Scientist: The target is an outer membrane efflux protein from Paludibacterium denitrificans: MTRAKAGSVVAEAEAVKEQREDARTLVQLDVQRAVSLEVDAAERLQVAQTALASANEYLTIQRDRYRNGLANQTEVLAAETRRADSQRNLYTARYDHALAVVRLKRATGEL

The starting binder is this nanobody: QVQLVESGGGLVQAGGSLRLSCAASRSILSLFLMGWYRQAPGKQRELVADILSNGFTNYADSVKGRFTIARDNAKNTAYLQMNSLKPEDTAVYYCNAIPRSNLKYQLWGQGTQVTVSS

The two are predicted to dock like this:
């Protein structure tokens, strides 16, 4: 009885150790995923900021061309739509980046 | 005085590809905006794609995902890569440029014919 009970306690201790190591691995993978997503969101935010600046410059050019008879109304409307789309994309990129930062803090336990 | 010369047009079957070139007689670094327009018979000229000197691009909705505009400053050339061509892409394609020194002035090439057969 004593040797069988001791063997059962050792087997239970080894199972708990393996479960703890599995949980640690899952947390590390979760942190790695959160870091990758934060880096991607930061890059998309920078691209969105540059794209909006370019869309503003392009719209200014097309409005000036329109006043001088060098562009038609359709070209100006397309430039206005592109600028509006770029602005919407910037707001989305800002929100996504803020969310990625919060999720990374949760994954690392920093809250 | 900058002159623009288009090349690369021709006849191609639907689904095919062509690459148009617009060679400038002088450095394109002075050209603030370069682009491609097209005009089909009986239609108004329409903007296809253009590119700012910093690489910012615009595309007509009808060509997004199929056409790619680029500029090569070392070769003084702008390119339009046209993939997945459709019969409705048939037109004369014109290169256009706006000098940085005078935004009220624009330059045109003589055009190159693109014909897409079904």
């Amino acid at each position: 009885m004593t040797r069988a009970k001791a063997g059962s306690v050792v087997a239970e201790a080894e199972a708990v150790k393996e479960q703890r190591e599995d949980a640690r691995t899952l947390v590390q993978l979760d942190v790695q995923r959160a870091v990758s997503l934060e880096v991607d969101a930061a890059e998309r935010l920078q691209v969105a900021q540059t794209a909006l600046a370019s869309a503003n410059e392009y719209l200014t050019i097309q409005r000036d061309r329109y006043r001088n008879g060098l562009a038609n109304q359709t070209e100006v409307l397309a430039a206005e739509t592109r600028r509006a789309d770029s602005q919407r994309n910037l707001y989305t990129a800002r929100y996504d980046h803020a969310l990625a930062v919060v999720r990374l803090k949760r994954a690392t336990g920093e809250l | 005085q900058v002159q623009l010369v288009e090349s690369g047009g021709g006849l191609v079957q639907a689904g095919g590809s062509l690459r148009l070139s617009c060679a400038a007689s002088r450095s394109i670094l002075s050209l603030f905006l370069m682009g491609w327009y097209r005009q089909a018979p009986g239609k108004q000229r329409e903007l296809v794609a253009d590119i700012l000197s910093n690489g910012f691009t615009n595309y007509a909705d009808s060509v997004k995902g199929r056409f790619t505009i680029a500029r090569d400053n070392a070769k003084n050339t702008a390119y339009l890569q046209m993939n997945s061509l459709k019969p409705e892409d048939t037109a004369v394609y014109y290169c256009n440029a706006i000098p940085r020194s005078n935004l009220k002035y624009q330059l045109w090439g003589q055009g190159t014919q693109v014909t897409v057969s079904s």

Colleague: All structures and outcomes here are computed predictions, not experimental measurements.

Scientist: Numbering each chain sequentially, binder Phe32 in CDR1 rests against target Glu57 and Ile61, and binder Leu52 in CDR2 against target Tyr58. How does F32H+L52Y rate for binding?

Colleague: Very harmful, the prediction says. No reliable pose emerges. Histidine may cover Ile61 less well, or the larger tyrosine may crowd Tyr58, but their effects can't be separated.

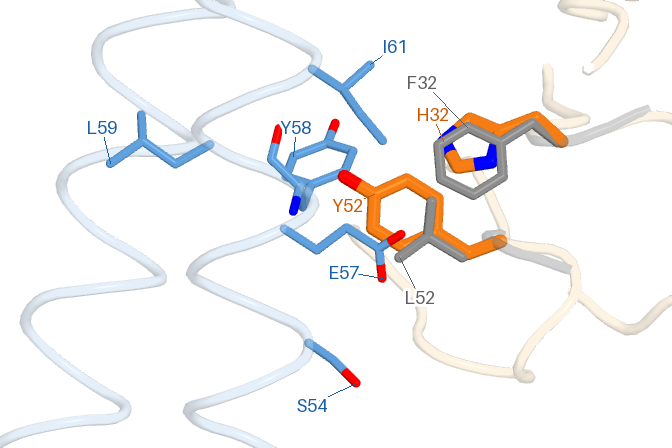
F32H+L52Y overlaid on the earlier pose, with old side chains gray, new ones orange, and target residues, including Glu57, Tyr58 and Ile61, blue. The close-ups each come from a single predicted structure, whose polar contacts are dashed; the text counts only contacts that most of the models share.

Scientist: Binder Phe56 in CDR2 lies across target Ala51, Ser54, Ala55, Tyr58 and Arg82. After F32D+F56H, which also replaces the ring beside target Glu57 and Ile61, is binding more or less avid?

Colleague: Far less avid, by prediction, and the binder's placement is uncertain. Both hydrophobic rings give way to polar groups, and the aspartate could also repel Glu57.

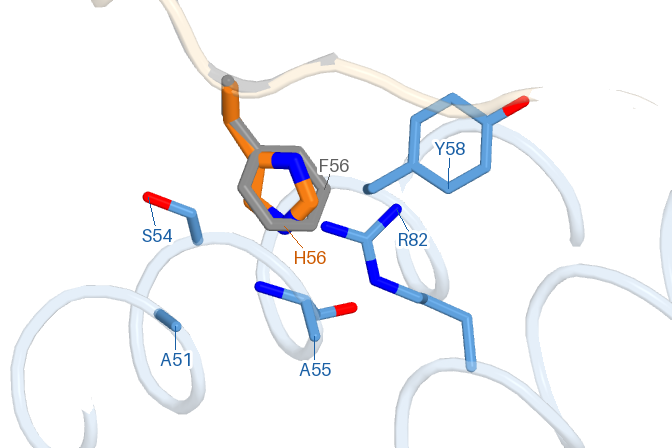
F56H overlaid on the earlier pose, near target Ala55, Tyr58 and Arg82.

Scientist: Binder Asn54 in CDR2 hydrogen-bonds to target Ser54. Which direction does binding move with N54M?

Colleague: Downward in the model, with no dependable pose. Methionine lacks asparagine's amide, so this single swap suggests that a polar partner for the serine is useful.

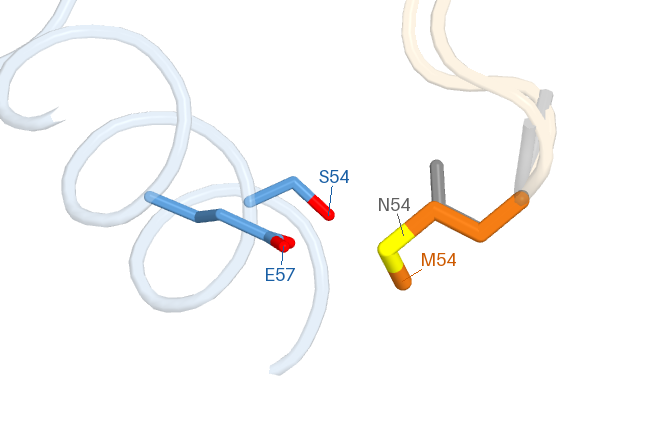
N54M superimposed on the earlier pose, beside target Ser54 and Glu57.

Scientist: Rate L52R+F56Y. Both original residues touch target Tyr58, with Phe56 also covering the neighbouring helix surface.

Colleague: Predicted to be harmful. The binder shifts, and its Arg52 hydrogen-bonds to target Ser54 and lies against Tyr58, but approaches the like charge of target Arg82. Binder Tyr56 only grazes target Ala51, and binder Thr57 loses its backbone bond to Arg82. Repulsion and lost ring packing probably outweigh the contacts gained.

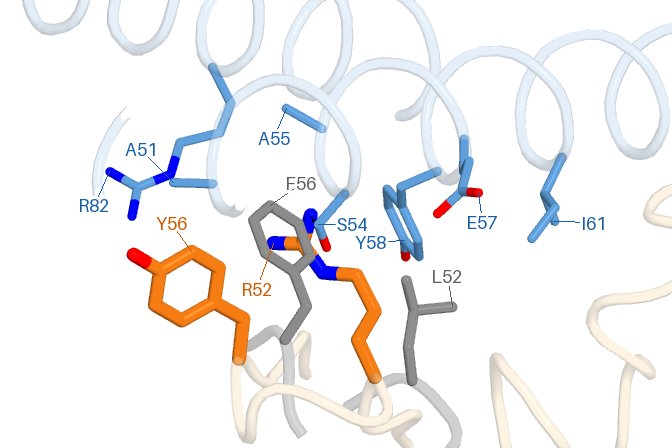
L52R+F56Y with target Ala51, Ser54, Tyr58 and Arg82.

Scientist: F32N+F56L replaces the rings on target Ile61 and Tyr58, respectively. Does the binder hold more or less tightly?

Colleague: Less tightly, the model suggests, without a trustworthy pose. Leucine stays hydrophobic but lacks a broad, flat face, and asparagine is small and polar, so either could lose packing.

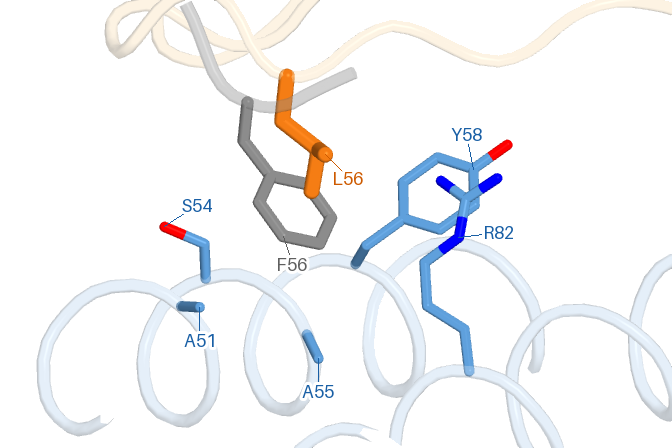
F56L among target Ala51, Ser54, Ala55, Tyr58 and Arg82.

Scientist: Binder Asp50 in CDR2 touches and hydrogen-bonds to target Tyr58, while binder Tyr105 in CDR3 has no lasting target contact. Where does D50R+Y105H take binding?

Colleague: Sharply downward, as computed, with the pose unresolved. I suspect the long, positive arginine fits poorly where a short acceptor met the tyrosine, though Y105H may contribute.

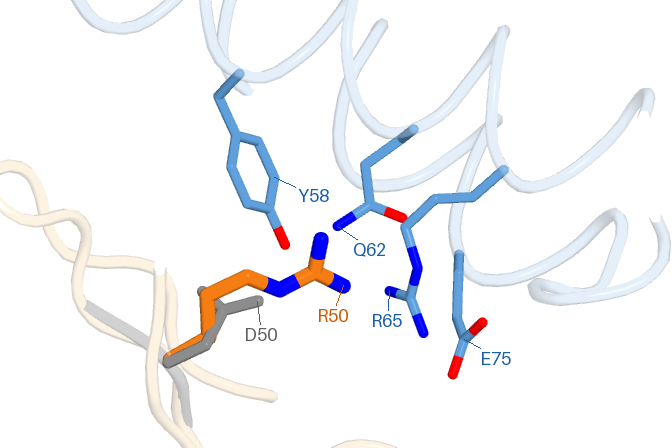
D50R placed on the earlier pose, near target Tyr58, Gln62, Arg65 and Glu75.

Scientist: How does D50V+L52H rate? Both original residues contact target Tyr58.

Colleague: Strongly harmful is the prediction, and no clear binding arrangement appears. Valine cannot reproduce aspartate's hydrogen bond, and histidine makes a hydrophobic contact more polar. Either might spoil the fit around Tyr58.

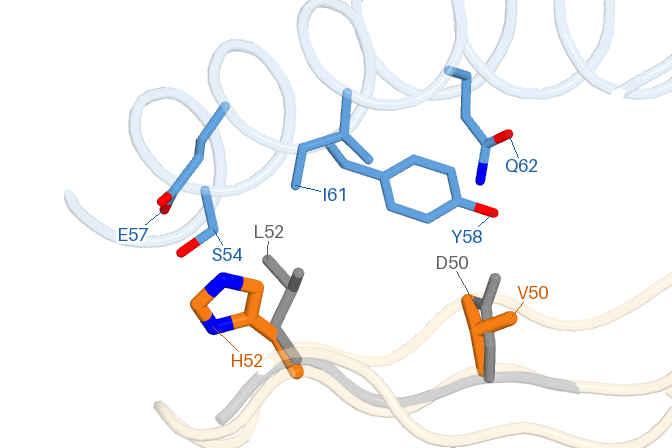
D50V+L52H overlaid on the earlier pose, around target Tyr58, Ile61 and Gln62.

Scientist: In CDR3, binder Ile98 leans on target Arg65, and binder Gln106 hydrogen-bonds to it. Is binding more or less avid after I98D+Q106F?

Colleague: Much less, by prediction. Aspartate might seem a natural partner for arginine, but no reliable pose supports that pairing. The swaps plausibly remove both the nonpolar packing and the hydrogen bond at Arg65.

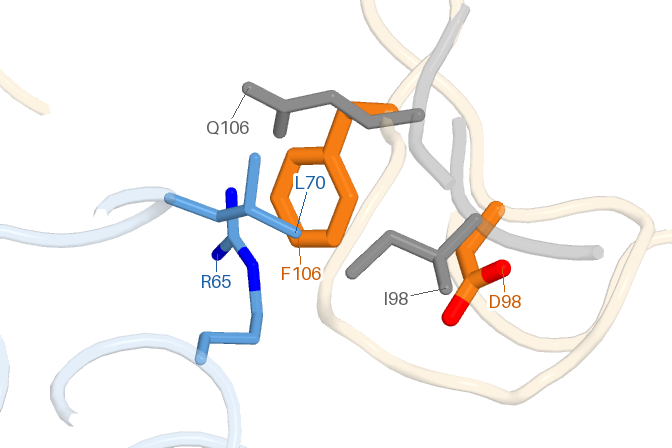
I98D+Q106F superimposed on the earlier pose, beside target Arg65 and Leu70.

Scientist: D50I+Q106V changes the residues that hydrogen-bond to target Tyr58 and Arg65. Which way does binding go?

Colleague: Steeply down in the model, leaving the placement uncertain. Neither new side chain can hydrogen-bond, which may leave those target groups unsatisfied. The starting design is still the running best.

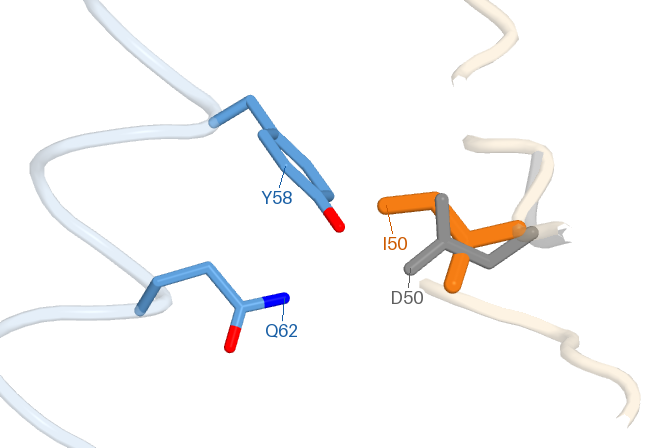
D50I placed on the earlier pose, near target Tyr58 and Gln62.

Scientist: Rate I98L, which reshapes the side chain resting on target Arg65.

Colleague: Beneficial, according to the prediction, so it becomes the running best. Leu98 itself only brushes target Ile61. However, binder Leu103 now lies against target Asp64 and Arg65, and the binder's framework Tyr37 hydrogen-bonds to the backbone of target Leu70. Moving the side chain's branch point may help indirectly, by letting its neighbours settle differently.

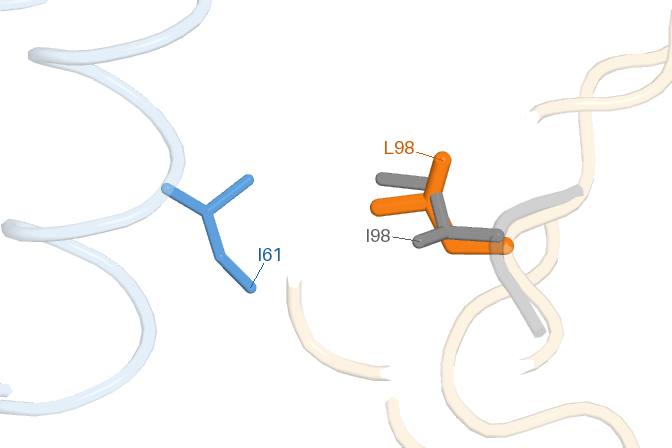
I98L near target Ile61, with the old binder overlaid on the new pose.

Scientist: In that design, binder Thr57 bonds through its backbone to target Arg82, and binder Leu103 touches target Asp64, Arg65 and Asn68. After T57A+L103A, is binding more or less avid?

Colleague: More avid, as modelled, and both swaps join the running best. Ala57 keeps the backbone bond, which needs no particular side chain, while Ala103 just skims target Asn68 and Leu70. Binder Tyr37 trades its Leu70 bond for bonding and packing with target Glu75, and binder Leu52 regains target Tyr58, although CDR1 loses some packing. Smaller side chains may allow better seating, but neither swap can take sole credit.

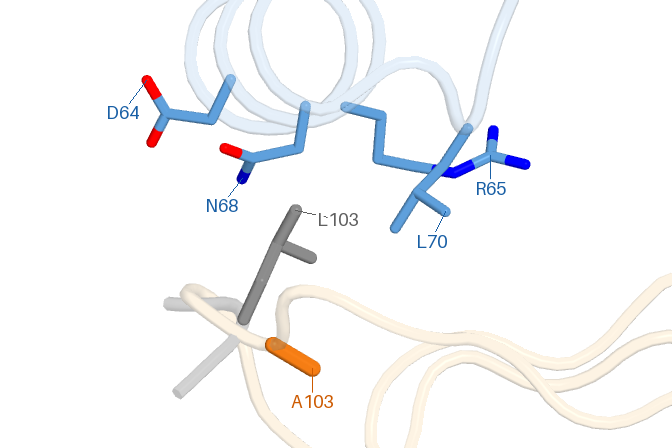
L103A with target Asp64, Arg65, Asn68 and Leu70.

Scientist: Binder Phe56 now covers target Ser54, Ala55, Tyr58 and Arg82, and binder Tyr105 grazes target Leu70. Which direction does F56E+Y105W move binding?

Colleague: Far downward, by prediction, with no convincing pose. Glutamate could in principle pair with Arg82, but it probably cannot replace the ring's packing. The tryptophan's part is unclear.

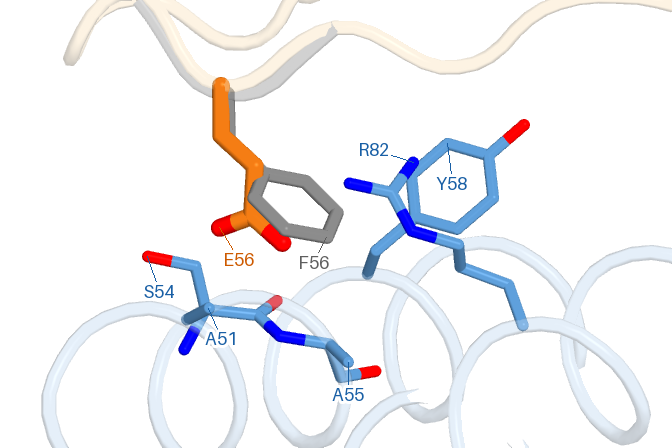
F56E overlaid on the earlier pose, near target Ala55, Tyr58 and Arg82.

Scientist: Binder Asn58 touches target Tyr58 and hydrogen-bonds to target Arg82, both of which binder Phe56 also contacts. Rate F56Y+N58G.

Colleague: Expected to be very harmful, and the contacts can't be read reliably. Glycine removes the amide and may loosen CDR2, while tyrosine's hydroxyl may be awkward to accommodate. Both rounds with F56Y so far fare poorly, but neither isolates it.

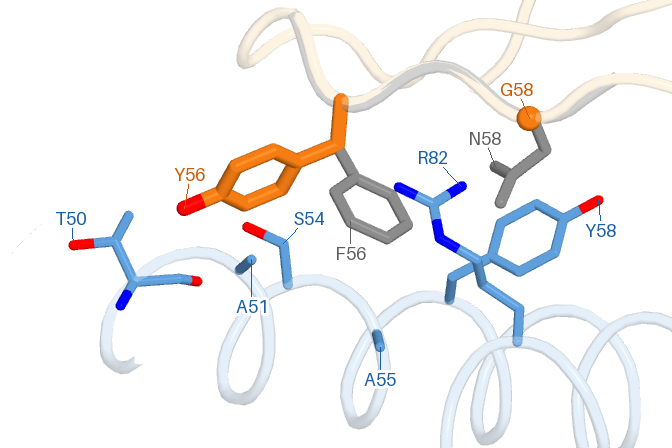
F56Y+N58G superimposed on the earlier pose, near target Ala51, Tyr58 and Arg82.

Scientist: D50R+L52G alters a hydrogen-bond partner and a packing partner of target Tyr58. Is the hold tighter or looser?

Colleague: Much looser in the prediction, without a settled pose. Arginine reverses the charge and glycine removes a side chain, probably dismantling the support around Tyr58.

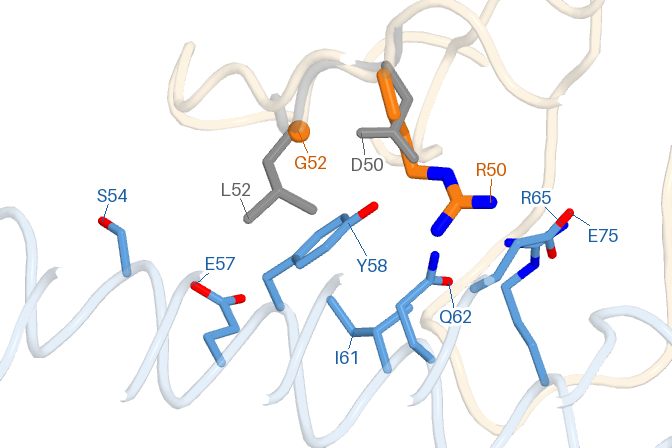
D50R+L52G placed on the earlier pose, around target Tyr58, Gln62 and Arg65.

Scientist: Binder Leu29 has no persistent target contact, and binder Phe32 now rests only on target Ile61. Where does binding move with L29S+F32K?

Colleague: Upward, as computed, making this the running best. Lys32 forms a salt bridge with target Glu57 while still touching Ile61. Binder Leu33 gains contact with target Tyr58, and binder Ser101 with Ile61. Lysine plausibly suits this spot by offering a hydrocarbon stem and a positive tip. Ser29 makes no steady contact, though it could help indirectly.

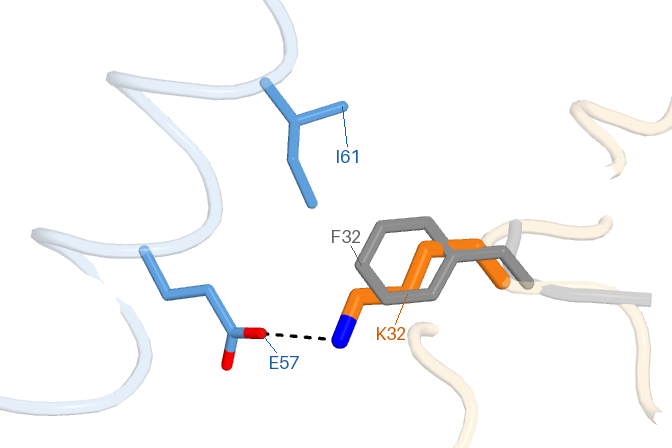
F32K beside target Glu57 and Ile61.

Scientist: Here binder Phe56 spans target Ala51, Ser54, Ala55, Tyr58 and Arg82, and binder Ala57 has its backbone bond to Arg82. How does F56L+A57T rate?

Colleague: Very harmful, the model indicates. Thr57 keeps that bond, but Leu56 packs against only Ser54. Binder Asn54 switches its hydrogen bond from target Ser54 to Glu57, and binder Ser101 leaves target Ile61. Lost aromatic coverage is the likeliest cause, although restoring threonine may also cost something.

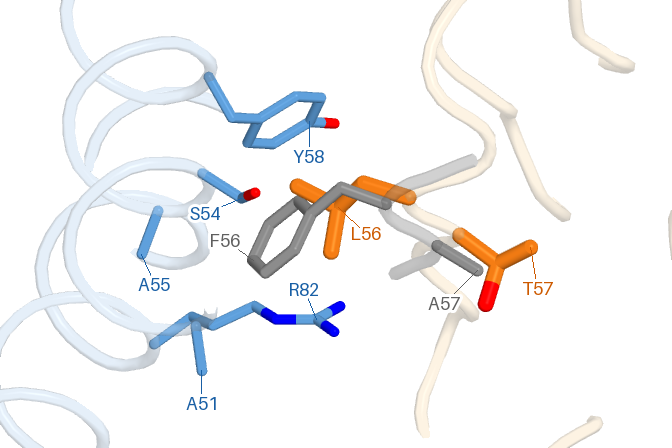
F56L+A57T with target Ser54, Tyr58 and Arg82.

Scientist: F56D+K104A changes that same ring and a CDR3 lysine that lightly touches target Asn68 and Leu70. Is binding more or less avid?

Colleague: Far less avid, by prediction. Binder Asp56 forms a salt bridge with target Arg82, and binder Asp50 gains one with target Arg65. But Ala104 has no stable contact, binder Tyr37 loses target Glu75, and binder Leu52 loses target Tyr58. New charge pairs apparently don't make up for the lost packing and hydrogen bonding.

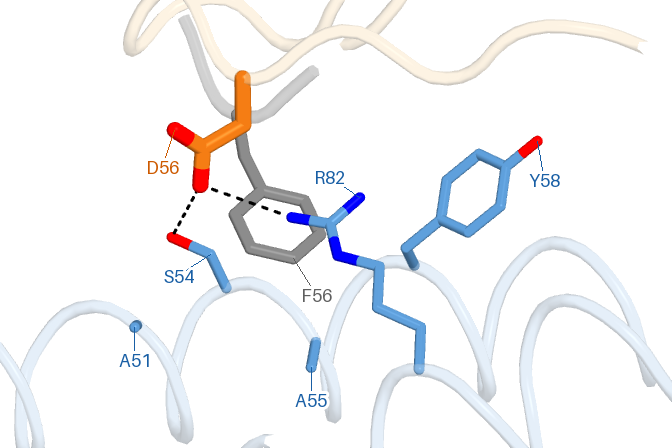
F56D near target Ala55, Tyr58 and Arg82.

Scientist: In the running best, Leu98 lies against target Arg65, and Ala57 bonds through its backbone to target Arg82. Which way does A57P+L98A send binding?

Colleague: Sharply downward in the model. Pro57 retains the bond, but Ala98 hardly reaches Arg65. Despite added packing by binder Leu33 and Leu52, binder Lys32 loses its salt bridge, Phe56 loses target Tyr58, and Ser101 loses target Ile61. Alanine may be too short, or proline may distort CDR2.

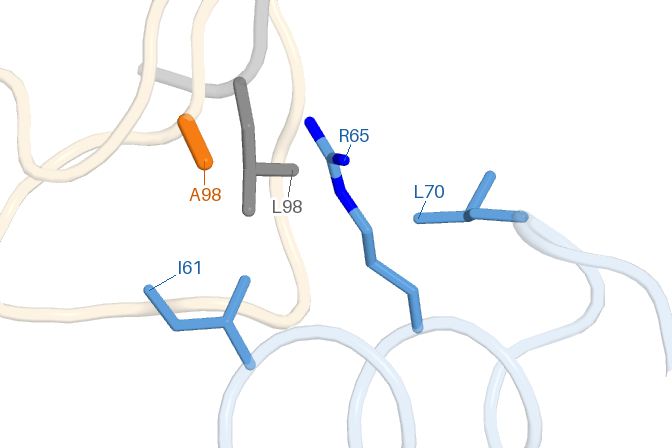
L98A with target Ile61, Arg65 and Leu70.

Scientist: Which design is best overall?

Colleague: The one carrying L29S+F32K+T57A+I98L+L103A, predicted to bind far better than the start, with a confidently modelled interface: QVQLVESGGGLVQAGGSLRLSCAASRSISSLKLMGWYRQAPGKQRELVADILSNGFANYADSVKGRFTIARDNAKNTAYLQMNSLKPEDTAVYYCNALPRSNAKYQLWGQGTQVTVSS

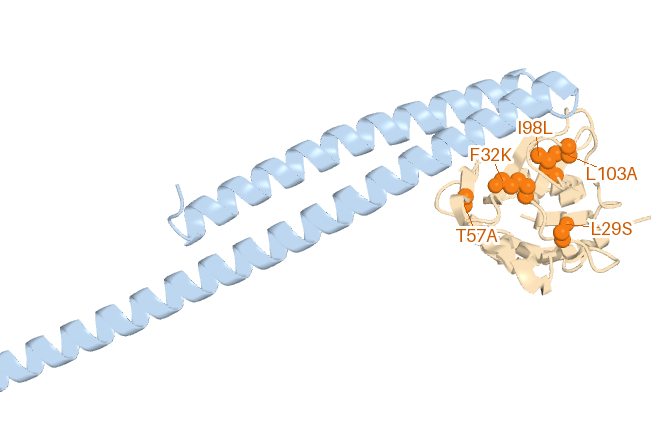
The whole final complex, with the target pale blue, the binder pale orange, and side chains that differ from the start as orange spheres.

Scientist: So what does this target want from a binder?

Colleague: The predictions favor surrounding target Tyr58, on this largely helical site, with hydrophobic binder residues Leu33, Leu52 and Phe56 and short polar ones, Asp50 and Asn58. Binder Asn54 supplies a hydrogen bond to target Ser54, while Asn58 and the backbone of binder Ala57 hold target Arg82.

Further along, they favor lysine at binder position 32, meeting target Glu57 and Ile61, and leucine at 98 against target Arg65. Binder Tyr37 and Gln106 hydrogen-bond to that arginine, and to target Glu75 and the Leu70 backbone, respectively. Alanine suffices at binder positions 57 and 103.

They argue against replacing binder Phe56 or Asp50, or trading the hydrogen-bonding side chains at 54 and 106 for hydrophobic ones, though most of that evidence comes from paired swaps. A new salt bridge accompanies better predicted binding where the surrounding packing survives, but not where that packing is given up.